User: This site is a stretch of exposed β-strands where oily and aromatic side chains sit among acidic and basic ones. A binder has to cover the greasy patches without burying a charge that has no partner. The target is a DUF4783 domain-containing protein from Cytophagia, and the binder is a 71-residue minibinder.
Target sequence: MKNSKNIFFTLFVLCTLCGFMSGANSREAEIAEIIRGSIKTGNAHTLAGHFERHLELVIDAEQVDFRHVGEGQAELILKNFFKKYPPKDFKYGFQGMASKVRYCTATYQVANGSNFQVYILMRVTDKDYRINTLHFKKE
Starting binder sequence: MLSAKDILKVLIIKLRFYADDEAVKETLDYQSKYVEENDDESALDRVESALAKSSESAEEFRRWYRELREQ

Predicted structure:
């Protein structure tokens, strides 16, 4: 049982990487790189271009806990977050999918400080990918 | 519209993201594998019940479930 769990998760990661070669997975890879690039460069404006009109935004280190925040307010919150915790790197970890959602974890490396674990859930409609949930949890 | 299986897959990862206890993480990993291997409705209902009972906030779990269901 334990070995089967590890094999399945390893195979899933490998399939995600190989999936970058298909047309549908190519669109997902493009969006994933835009999000990674936006976060890695602290570009709240570009990142907010992929928000749903309202999203769940949580940043535990800043006592931010909004179940349903508007994309404009979320952009401002993230702009301040990136200023206070300047990103050095952003690396995806686990990536998963279901019918109309994509979800992942990632590591947000701060230039001179503690890292954050990140959770992202995106909703998918007609190949439009929108962030519904964004959480930063300090390591 | 997401299936129960899909909703459980998403919620197990979200619960794992917040889990600090290694025993809780191991239980969630087991349930994740079980959900992946099963399409049986009664088996998935048992997983849903277990996750709801183990959540620190049953209200928040039901909200997340409902929001994913409404896709």
What does the starting design do at this surface?

Advisor: Every statement about structure or binding here comes from computed predictions, not from measurement. In the model, helix 1 of the binder does most of the work. Its V10 and I13 cover the target's Y103, with I13 also on F94, and F17 lies across a strand region from Q117 to K137. K14 pairs with the target's E56, and D20 with K137. Helix 4 and the C-terminal tail add contacts around the target's E56, R67 and R123.

User: Start with Y30N. Y30 is in the binder's helix 2. Does it touch the target?

Advisor: Not steadily. The mutation is predicted to be tolerated, with binding about unchanged, so the starting design remains the best design so far. N30 makes no steady contact either. A residue that does little at the interface can probably change at little cost, although F17's packing on H135 and the salt bridge from R63 to E56 both drop out of this model.

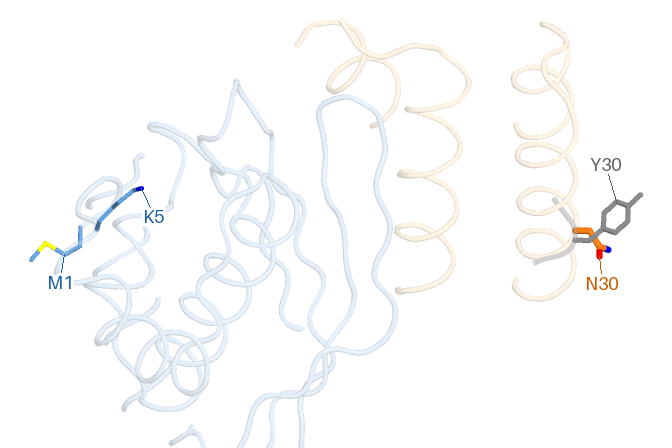
Y30N in close-up, with the old side chain gray, the new one orange and the target's residues, M1 and K5, blue. These views use one predicted model apiece and draw its polar contacts as dashes; only those that persist from model to model count as bonds in the text.

User: Next is E67W/Q71F, at the end of helix 4 and in the tail after it. What were those two residues doing?

Advisor: The binder's E67 sits close to the target's E56, acid near acid, while its backbone hydrogen-bonds to R123. Q71 hydrogen-bonds to R123 and packs against it. Predicted binding is improved with the pair, which becomes the best design so far. W67 now packs on E56 and N132, and F71 covers V101, L121, R123 and N132. Removing a like-charge clash and adding aromatic surface probably both suit this patch, but the two mutations are not separated.

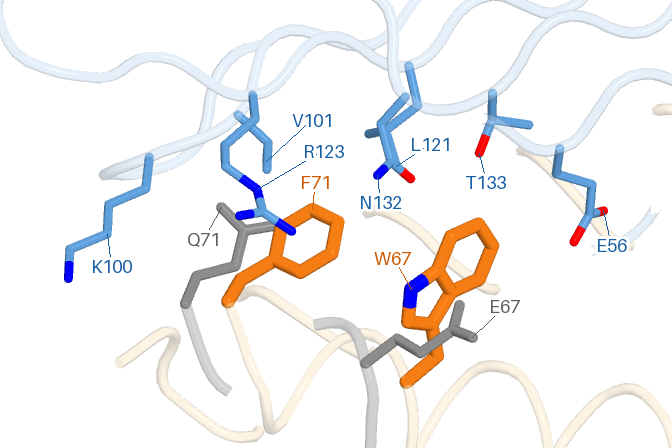
E67W/Q71F beside the target's E56, V101, L121, R123 and N132.

User: What about K9Y/F71Q on that design? It changes helix 1 and puts glutamine back in the tail.

Advisor: K9 only grazes the target's M97 and Y103, whereas F71 has the broad contact just described. This design is predicted to be strongly damaging, so F71 and K9 stay. The model no longer settles on a binding pose it can trust, which leaves no new contacts to interpret. Losing F71's greasy surface may contribute, but K9Y changed at the same time.

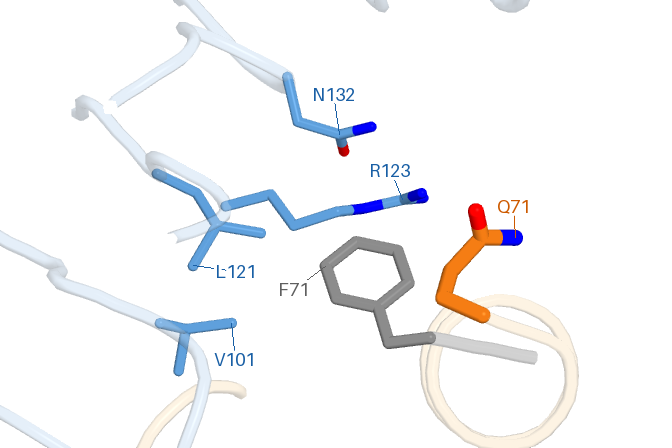
K9Y/F71Q laid onto the earlier design's pose, showing position 71 near the target's V101, L121, R123 and N132.

User: I13V/F17Y looks conservative, with both residues in helix 1. How does it fare?

Advisor: I13 packs on the target's F94 and Y103. F17 packs on Q117, V118, Y119 and K137, and its backbone hydrogen-bonds to K137. Computed binding goes down, and the pair is not kept. Yet V13 holds the same two contacts, and Y17 keeps its packing while its side chain gains hydrogen bonds to the backbone of Q117, H135 and K137. The contacts do not explain the loss.

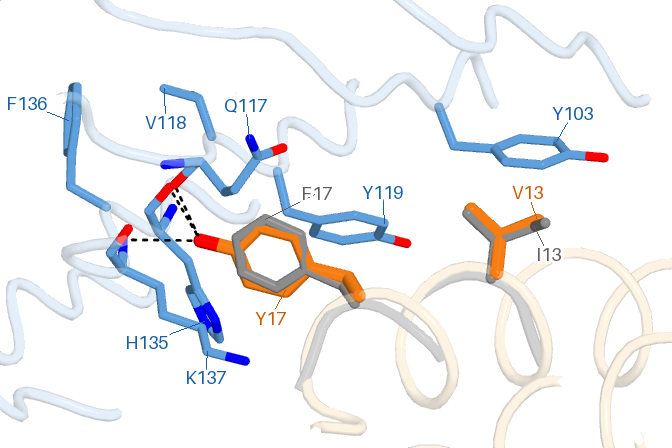
I13V/F17Y with the target's Y103, Q117, V118, Y119, H135 and K137.

User: Now W64K, in helix 4. Would a lysine do there?

Advisor: W64 packs on the target's T133. The swap is expected to hurt, so W64 stays. K64 finds no steady contact, and the salt bridges from D20 to K137 and from R63 to E56 disappear, although D6 gains a hydrogen bond to S99. The likeliest reason is the loss of the tryptophan's broad packing surface.

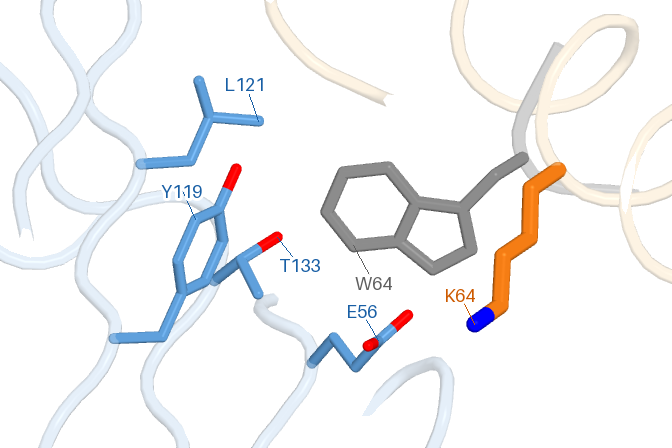
W64K with the target's E56, Y119, L121 and T133.

User: Then A19S, in the loop just after helix 1?

Advisor: A19 has only a marginal contact with the target's K137. The modelled interaction gets stronger, and S19 joins the best design so far. The backbone at position 19 now hydrogen-bonds to K137, and neighbouring Y18 gains a hydrogen bond to E56. Y18's packing on K137 and the R63 salt bridge to E56 are lost in exchange. Serine is small and polar, which may suit this loop, but the new bond at 19 is not from its side chain.

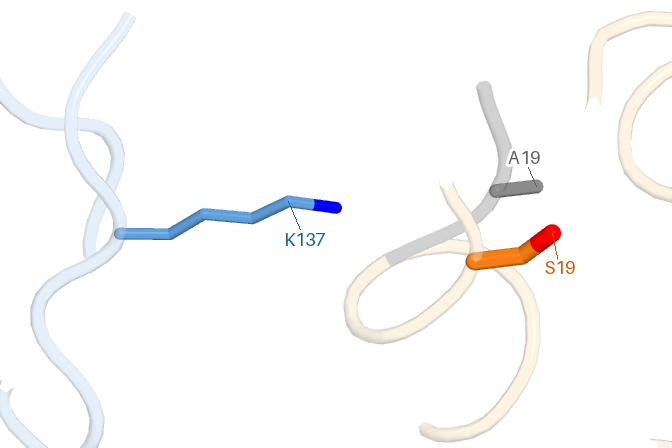
A19S beside the target's K137.

User: R16Y is also in helix 1. Is R16 in contact with anything?

Advisor: It has no steady contact with the target. Even so, the mutation is predicted to be badly damaging, and R16 is retained. Y16 touches nothing steadily either, but the whole pose shifts. F17 loses H135, Y18 loses its hydrogen bond to E56, and S19 loses its backbone bond to K137. Direct contacts at position 16 cannot explain this, so the cause stays open.

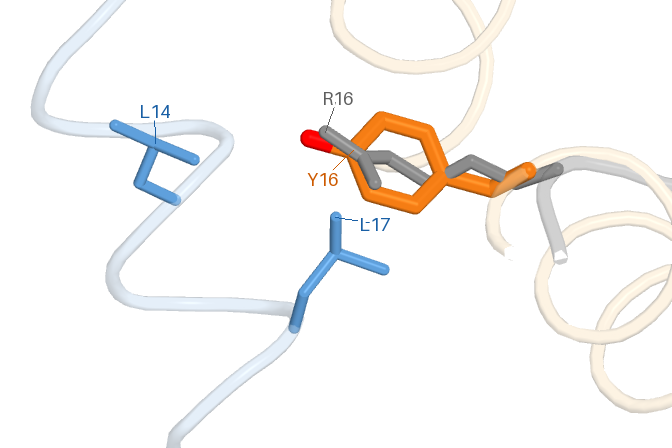
R16Y with the old binder laid onto the new pose, and the target's L14 and L17 drawn.

User: What happens with V10F? V10 faces the target from helix 1.

Advisor: V10 packs on the target's Y103, where another aromatic ring might seem welcome. Computed binding goes down sharply, and V10 stays. No trustworthy pose emerges, so there are no contacts to compare. Phenylalanine is much bulkier than valine, and the space here is probably too tight for it.

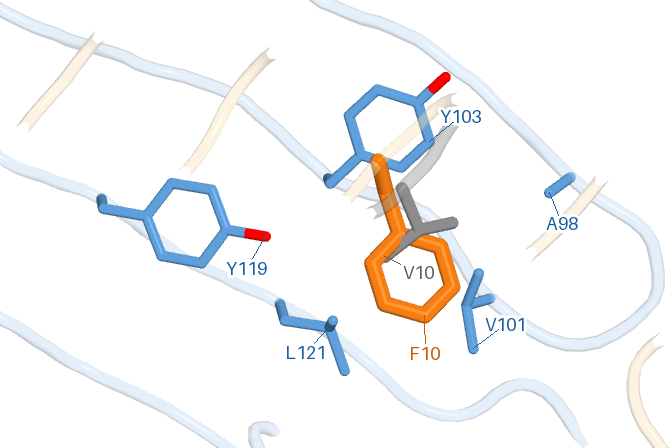
V10F near the target's A98, V101, Y103, Y119 and L121.

User: D6E keeps the charge and only lengthens the side chain. What does D6 touch, near the start of helix 1?

Advisor: D6 packs on the target's A98. The mutation is predicted to be advantageous, so E6 is carried forward. It still packs on A98, and its side chain now hydrogen-bonds to S99, including the backbone there. The extra length probably lets the acid reach that loop. L2 gives up its packing on S99.

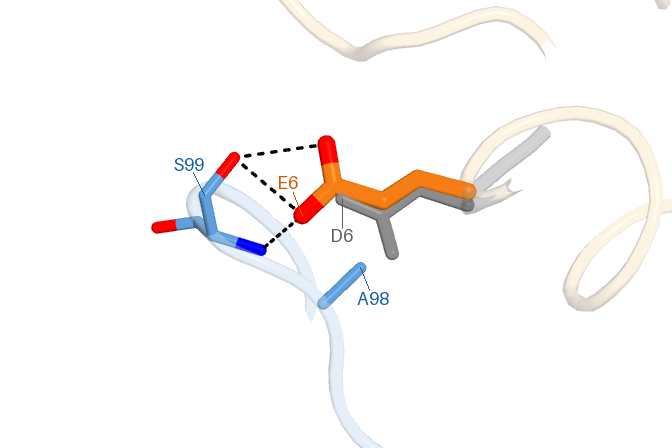
D6E beside the target's A98 and S99.

User: How about K14P/F17L, both in helix 1?

Advisor: K14 forms a salt bridge with the target's E56 and packs on Y119. F17 covers Q117, V118, Y119, H135 and K137. The pair is predicted to be severely damaging and is dropped, with no reliable pose left to read. Proline usually disrupts the middle of a helix, which is a likely reason, but this design cannot say how much F17L adds.

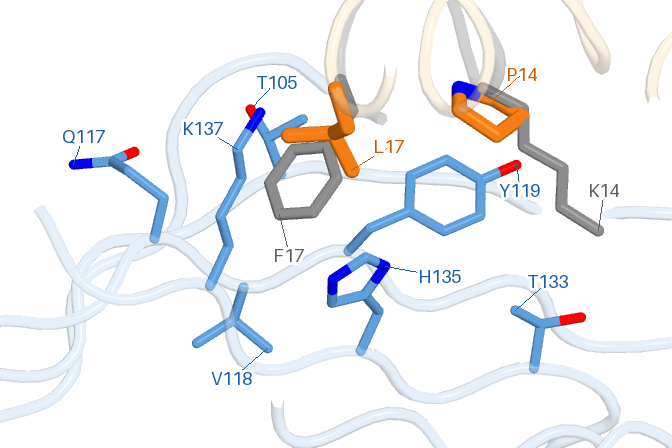
K14P/F17L laid onto the earlier design's pose, with the target's Q117, V118, Y119, T133, H135 and K137.

User: F17A tests that second position alone. What does it show?

Advisor: The starting point is the same broad contact by F17, plus its backbone hydrogen bond to K137. Predicted binding is greatly reduced, so F17 stays. A17 reaches only Y119, and the backbone bonds to K137 from both 17 and 19 are gone. I13 picks up Y119, which does not make up for it. Alanine is probably just too small to cover this patch.

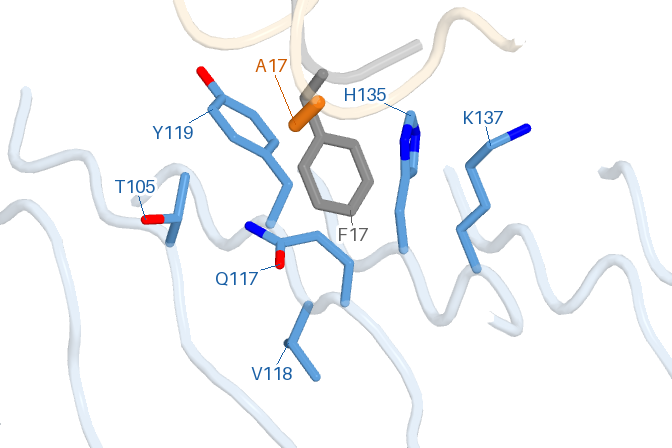
F17A with the target's T105, Q117, V118, Y119, H135 and K137.

User: And K14W, trading a charge for a large aromatic?

Advisor: It would give up K14's salt bridge with the target's E56 while possibly keeping the packing on Y119. The modelled interaction is essentially unchanged, so K14 remains. W14 packs on Y119 and H135, and R63 now pairs with E56. Aromatic packing, with another residue answering the acid, may offset the lost charge.

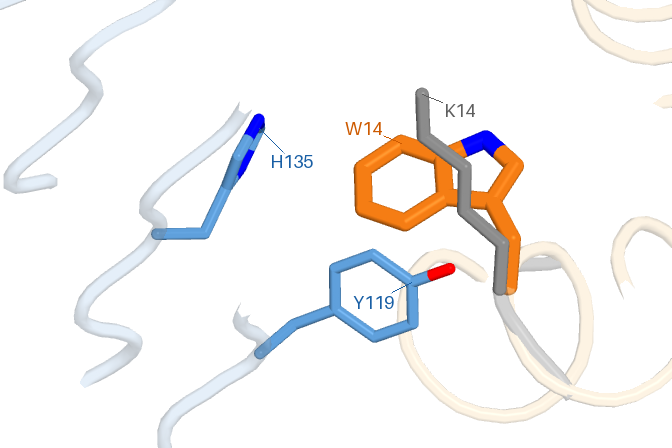
K14W with the old binder laid onto the new pose, beside the target's Y119 and H135.

User: R16K/Y18V changes two more helix 1 residues. What is at stake?

Advisor: R16 has no steady contact, while Y18 hydrogen-bonds to the target's E56 and packs on H135. The pair is predicted to be neutral, and the best design so far keeps R16 and Y18. V18 loses the side-chain contacts, but its backbone hydrogen-bonds to K137. K14 turns from E56 to H135, and R63 takes over the salt bridge with E56. That rearrangement may compensate.

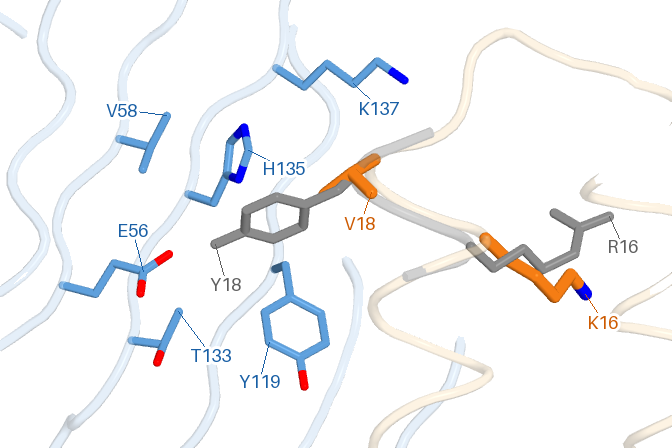
R16K/Y18V with the target's E56, Y119, T133, H135 and K137.

User: V10L/I13Q alters two residues that face Y103. How does that go?

Advisor: V10 packs on the target's Y103, and I13 on both F94 and Y103. The pair is predicted to be highly damaging and is not kept, and again no dependable pose remains. Glutamine is polar where isoleucine met two aromatic rings, a plausible problem, though V10L could also be to blame.

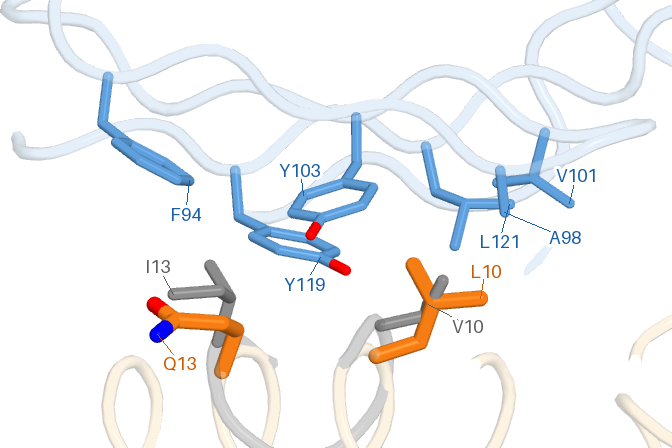
V10L/I13Q with the target's F94, A98, V101, Y103 and Y119.

User: Back to position 14 with K14Y. Does a smaller aromatic behave like tryptophan?

Advisor: K14 still has its salt bridge with the target's E56 and its packing on Y119. Here computed binding goes down, and K14 stays. Y14 packs on Y119 and H135, just as W14 did, and R63 again pairs with E56. Unlike the tryptophan design, though, this one loses F17's packing on H135 and S19's backbone bond to K137, which may account for the difference.

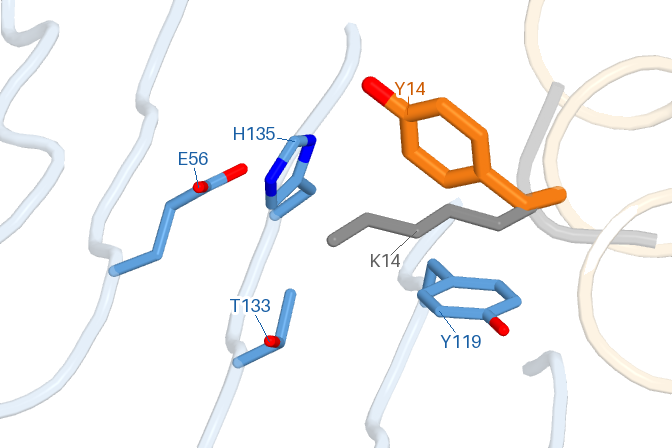
K14Y beside the target's E56, Y119, T133 and H135.

User: What if the charge is kept, with K14R?

Advisor: The same two contacts are in play, E56 and Y119. The mutation is expected to help, and R14 enters the best design so far. It keeps both contacts and adds a hydrogen bond to T133. Y18 also packs on Y119, and W67 on L121. Arginine holds the positive charge and has more hydrogen-bonding groups than lysine, a likely advantage between an acid and a threonine.

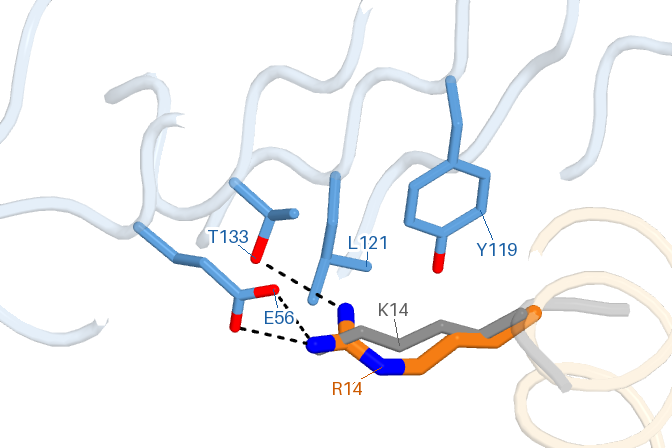
K14R with the target's E56, Y119, L121 and T133.

User: I13F/D29T pairs a helix 1 contact residue with one in helix 2. What does each do?

Advisor: I13 packs on the target's F94 and Y103, and D29 has no steady contact. Predicted binding is much reduced, so both originals stay. F13 actually touches more, adding Q95, C104, T105 and Y119. But R14 loses T133, and Y18 loses E56 and Y119. The larger ring may displace its neighbours, although D29T changed too.

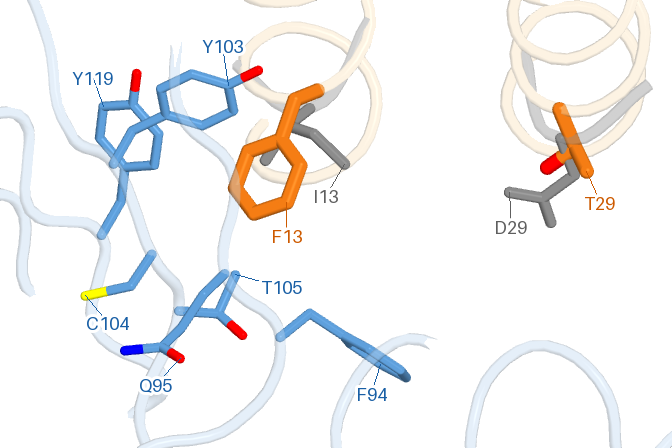
I13F/D29T with the target's F94, Q95, Y103, C104, T105 and Y119.

User: Then K9R/R14M?

Advisor: K9 barely meets the target's Y103. R14 holds E56, Y119 and T133. This design is predicted to be very damaging, and neither mutation is kept. R9 touches no more than K9 did. M14 packs on Y119 and H135 but loses the salt bridge and the hydrogen bond, and R63 pairs with E56 instead. Methionine's lack of charge is a plausible reason, not isolated from K9R.

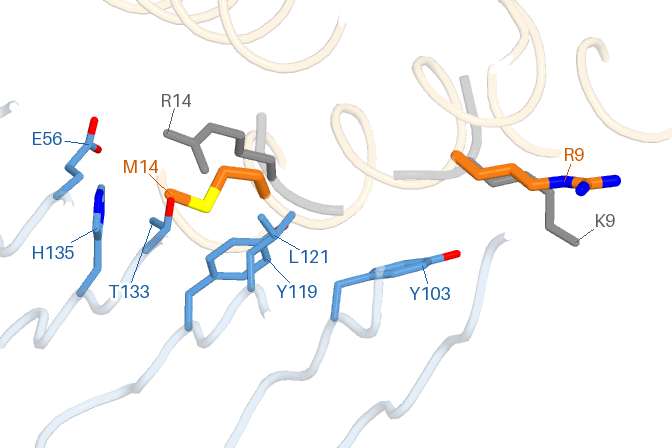
K9R/R14M with the target's E56, Y103, Y119, T133 and H135.

User: D29T on its own, in helix 2?

Advisor: D29 has no steady contact with the target. The mutation makes almost no difference to predicted binding, and D29 stays. T29 makes no steady contact either, which fits a position away from the interface. It also suggests that I13F caused most of the damage in the earlier pair.

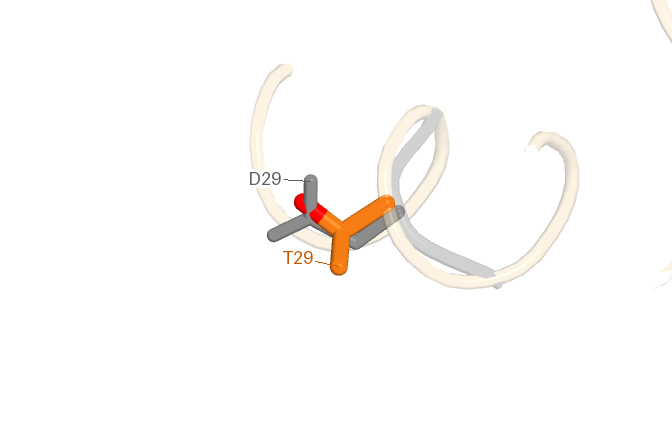
D29T, with no target residue close enough to be drawn.

User: Which design is best overall, and how does it compare with the start?

Advisor: The best overall is the design with K14R, which also carries E67W/Q71F, A19S and D6E. Its predicted binding is far better than the starting design's, and its modelled interface is confident.
Best binder sequence: MLSAKEILKVLIIRLRFYSDDEAVKETLDYQSKYVEENDDESALDRVESALAKSSESAEEFRRWYRWLREF

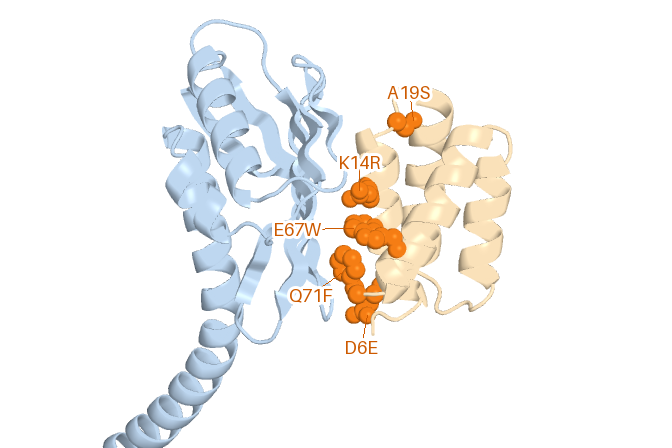
The whole complex, with the target pale blue, the binder pale orange and the side chains that differ from the start as orange spheres.

User: So what does this target want from a binder?

Advisor: The predictions favor a helix 1 that fits closely and a helix 4 and tail that add aromatic cover.

On helix 1, position 17 wants a phenylalanine over the target's Q117 to Y119 and H135 to K137. Alanine alone costs a great deal, and tyrosine and leucine appeared only in poorer pairs. Positions 10 and 13 favor valine and isoleucine against Y103 and F94. Phenylalanine at 10 is clearly bad, phenylalanine at 13 probably is, and leucine at 10 and valine or glutamine at 13 are suspect only as parts of pairs.

Position 14 does best with arginine, which answers E56 and reaches T133. Lysine and tryptophan come next, about level, and tyrosine is worse. Position 6 wants an acid long enough to reach S99, so glutamate beats aspartate. Serine at 19 beats alanine, with the backbone there meeting K137.

At the other end, W64 is worth keeping over lysine. W67 and F71 help as a pair, replacing an acid that sat near E56 and covering V101 and L121, but their shares are unknown.

Contact alone is a poor guide. Y18 touches several target residues, yet valine there was tolerated alongside R16K. R16 touches nothing steadily, yet tyrosine there is strongly damaging. Positions 29 and 30 look free to vary, at least for the single changes tried. What to avoid is extra bulk facing Y103, a small residue at 17, and an acid beside E56.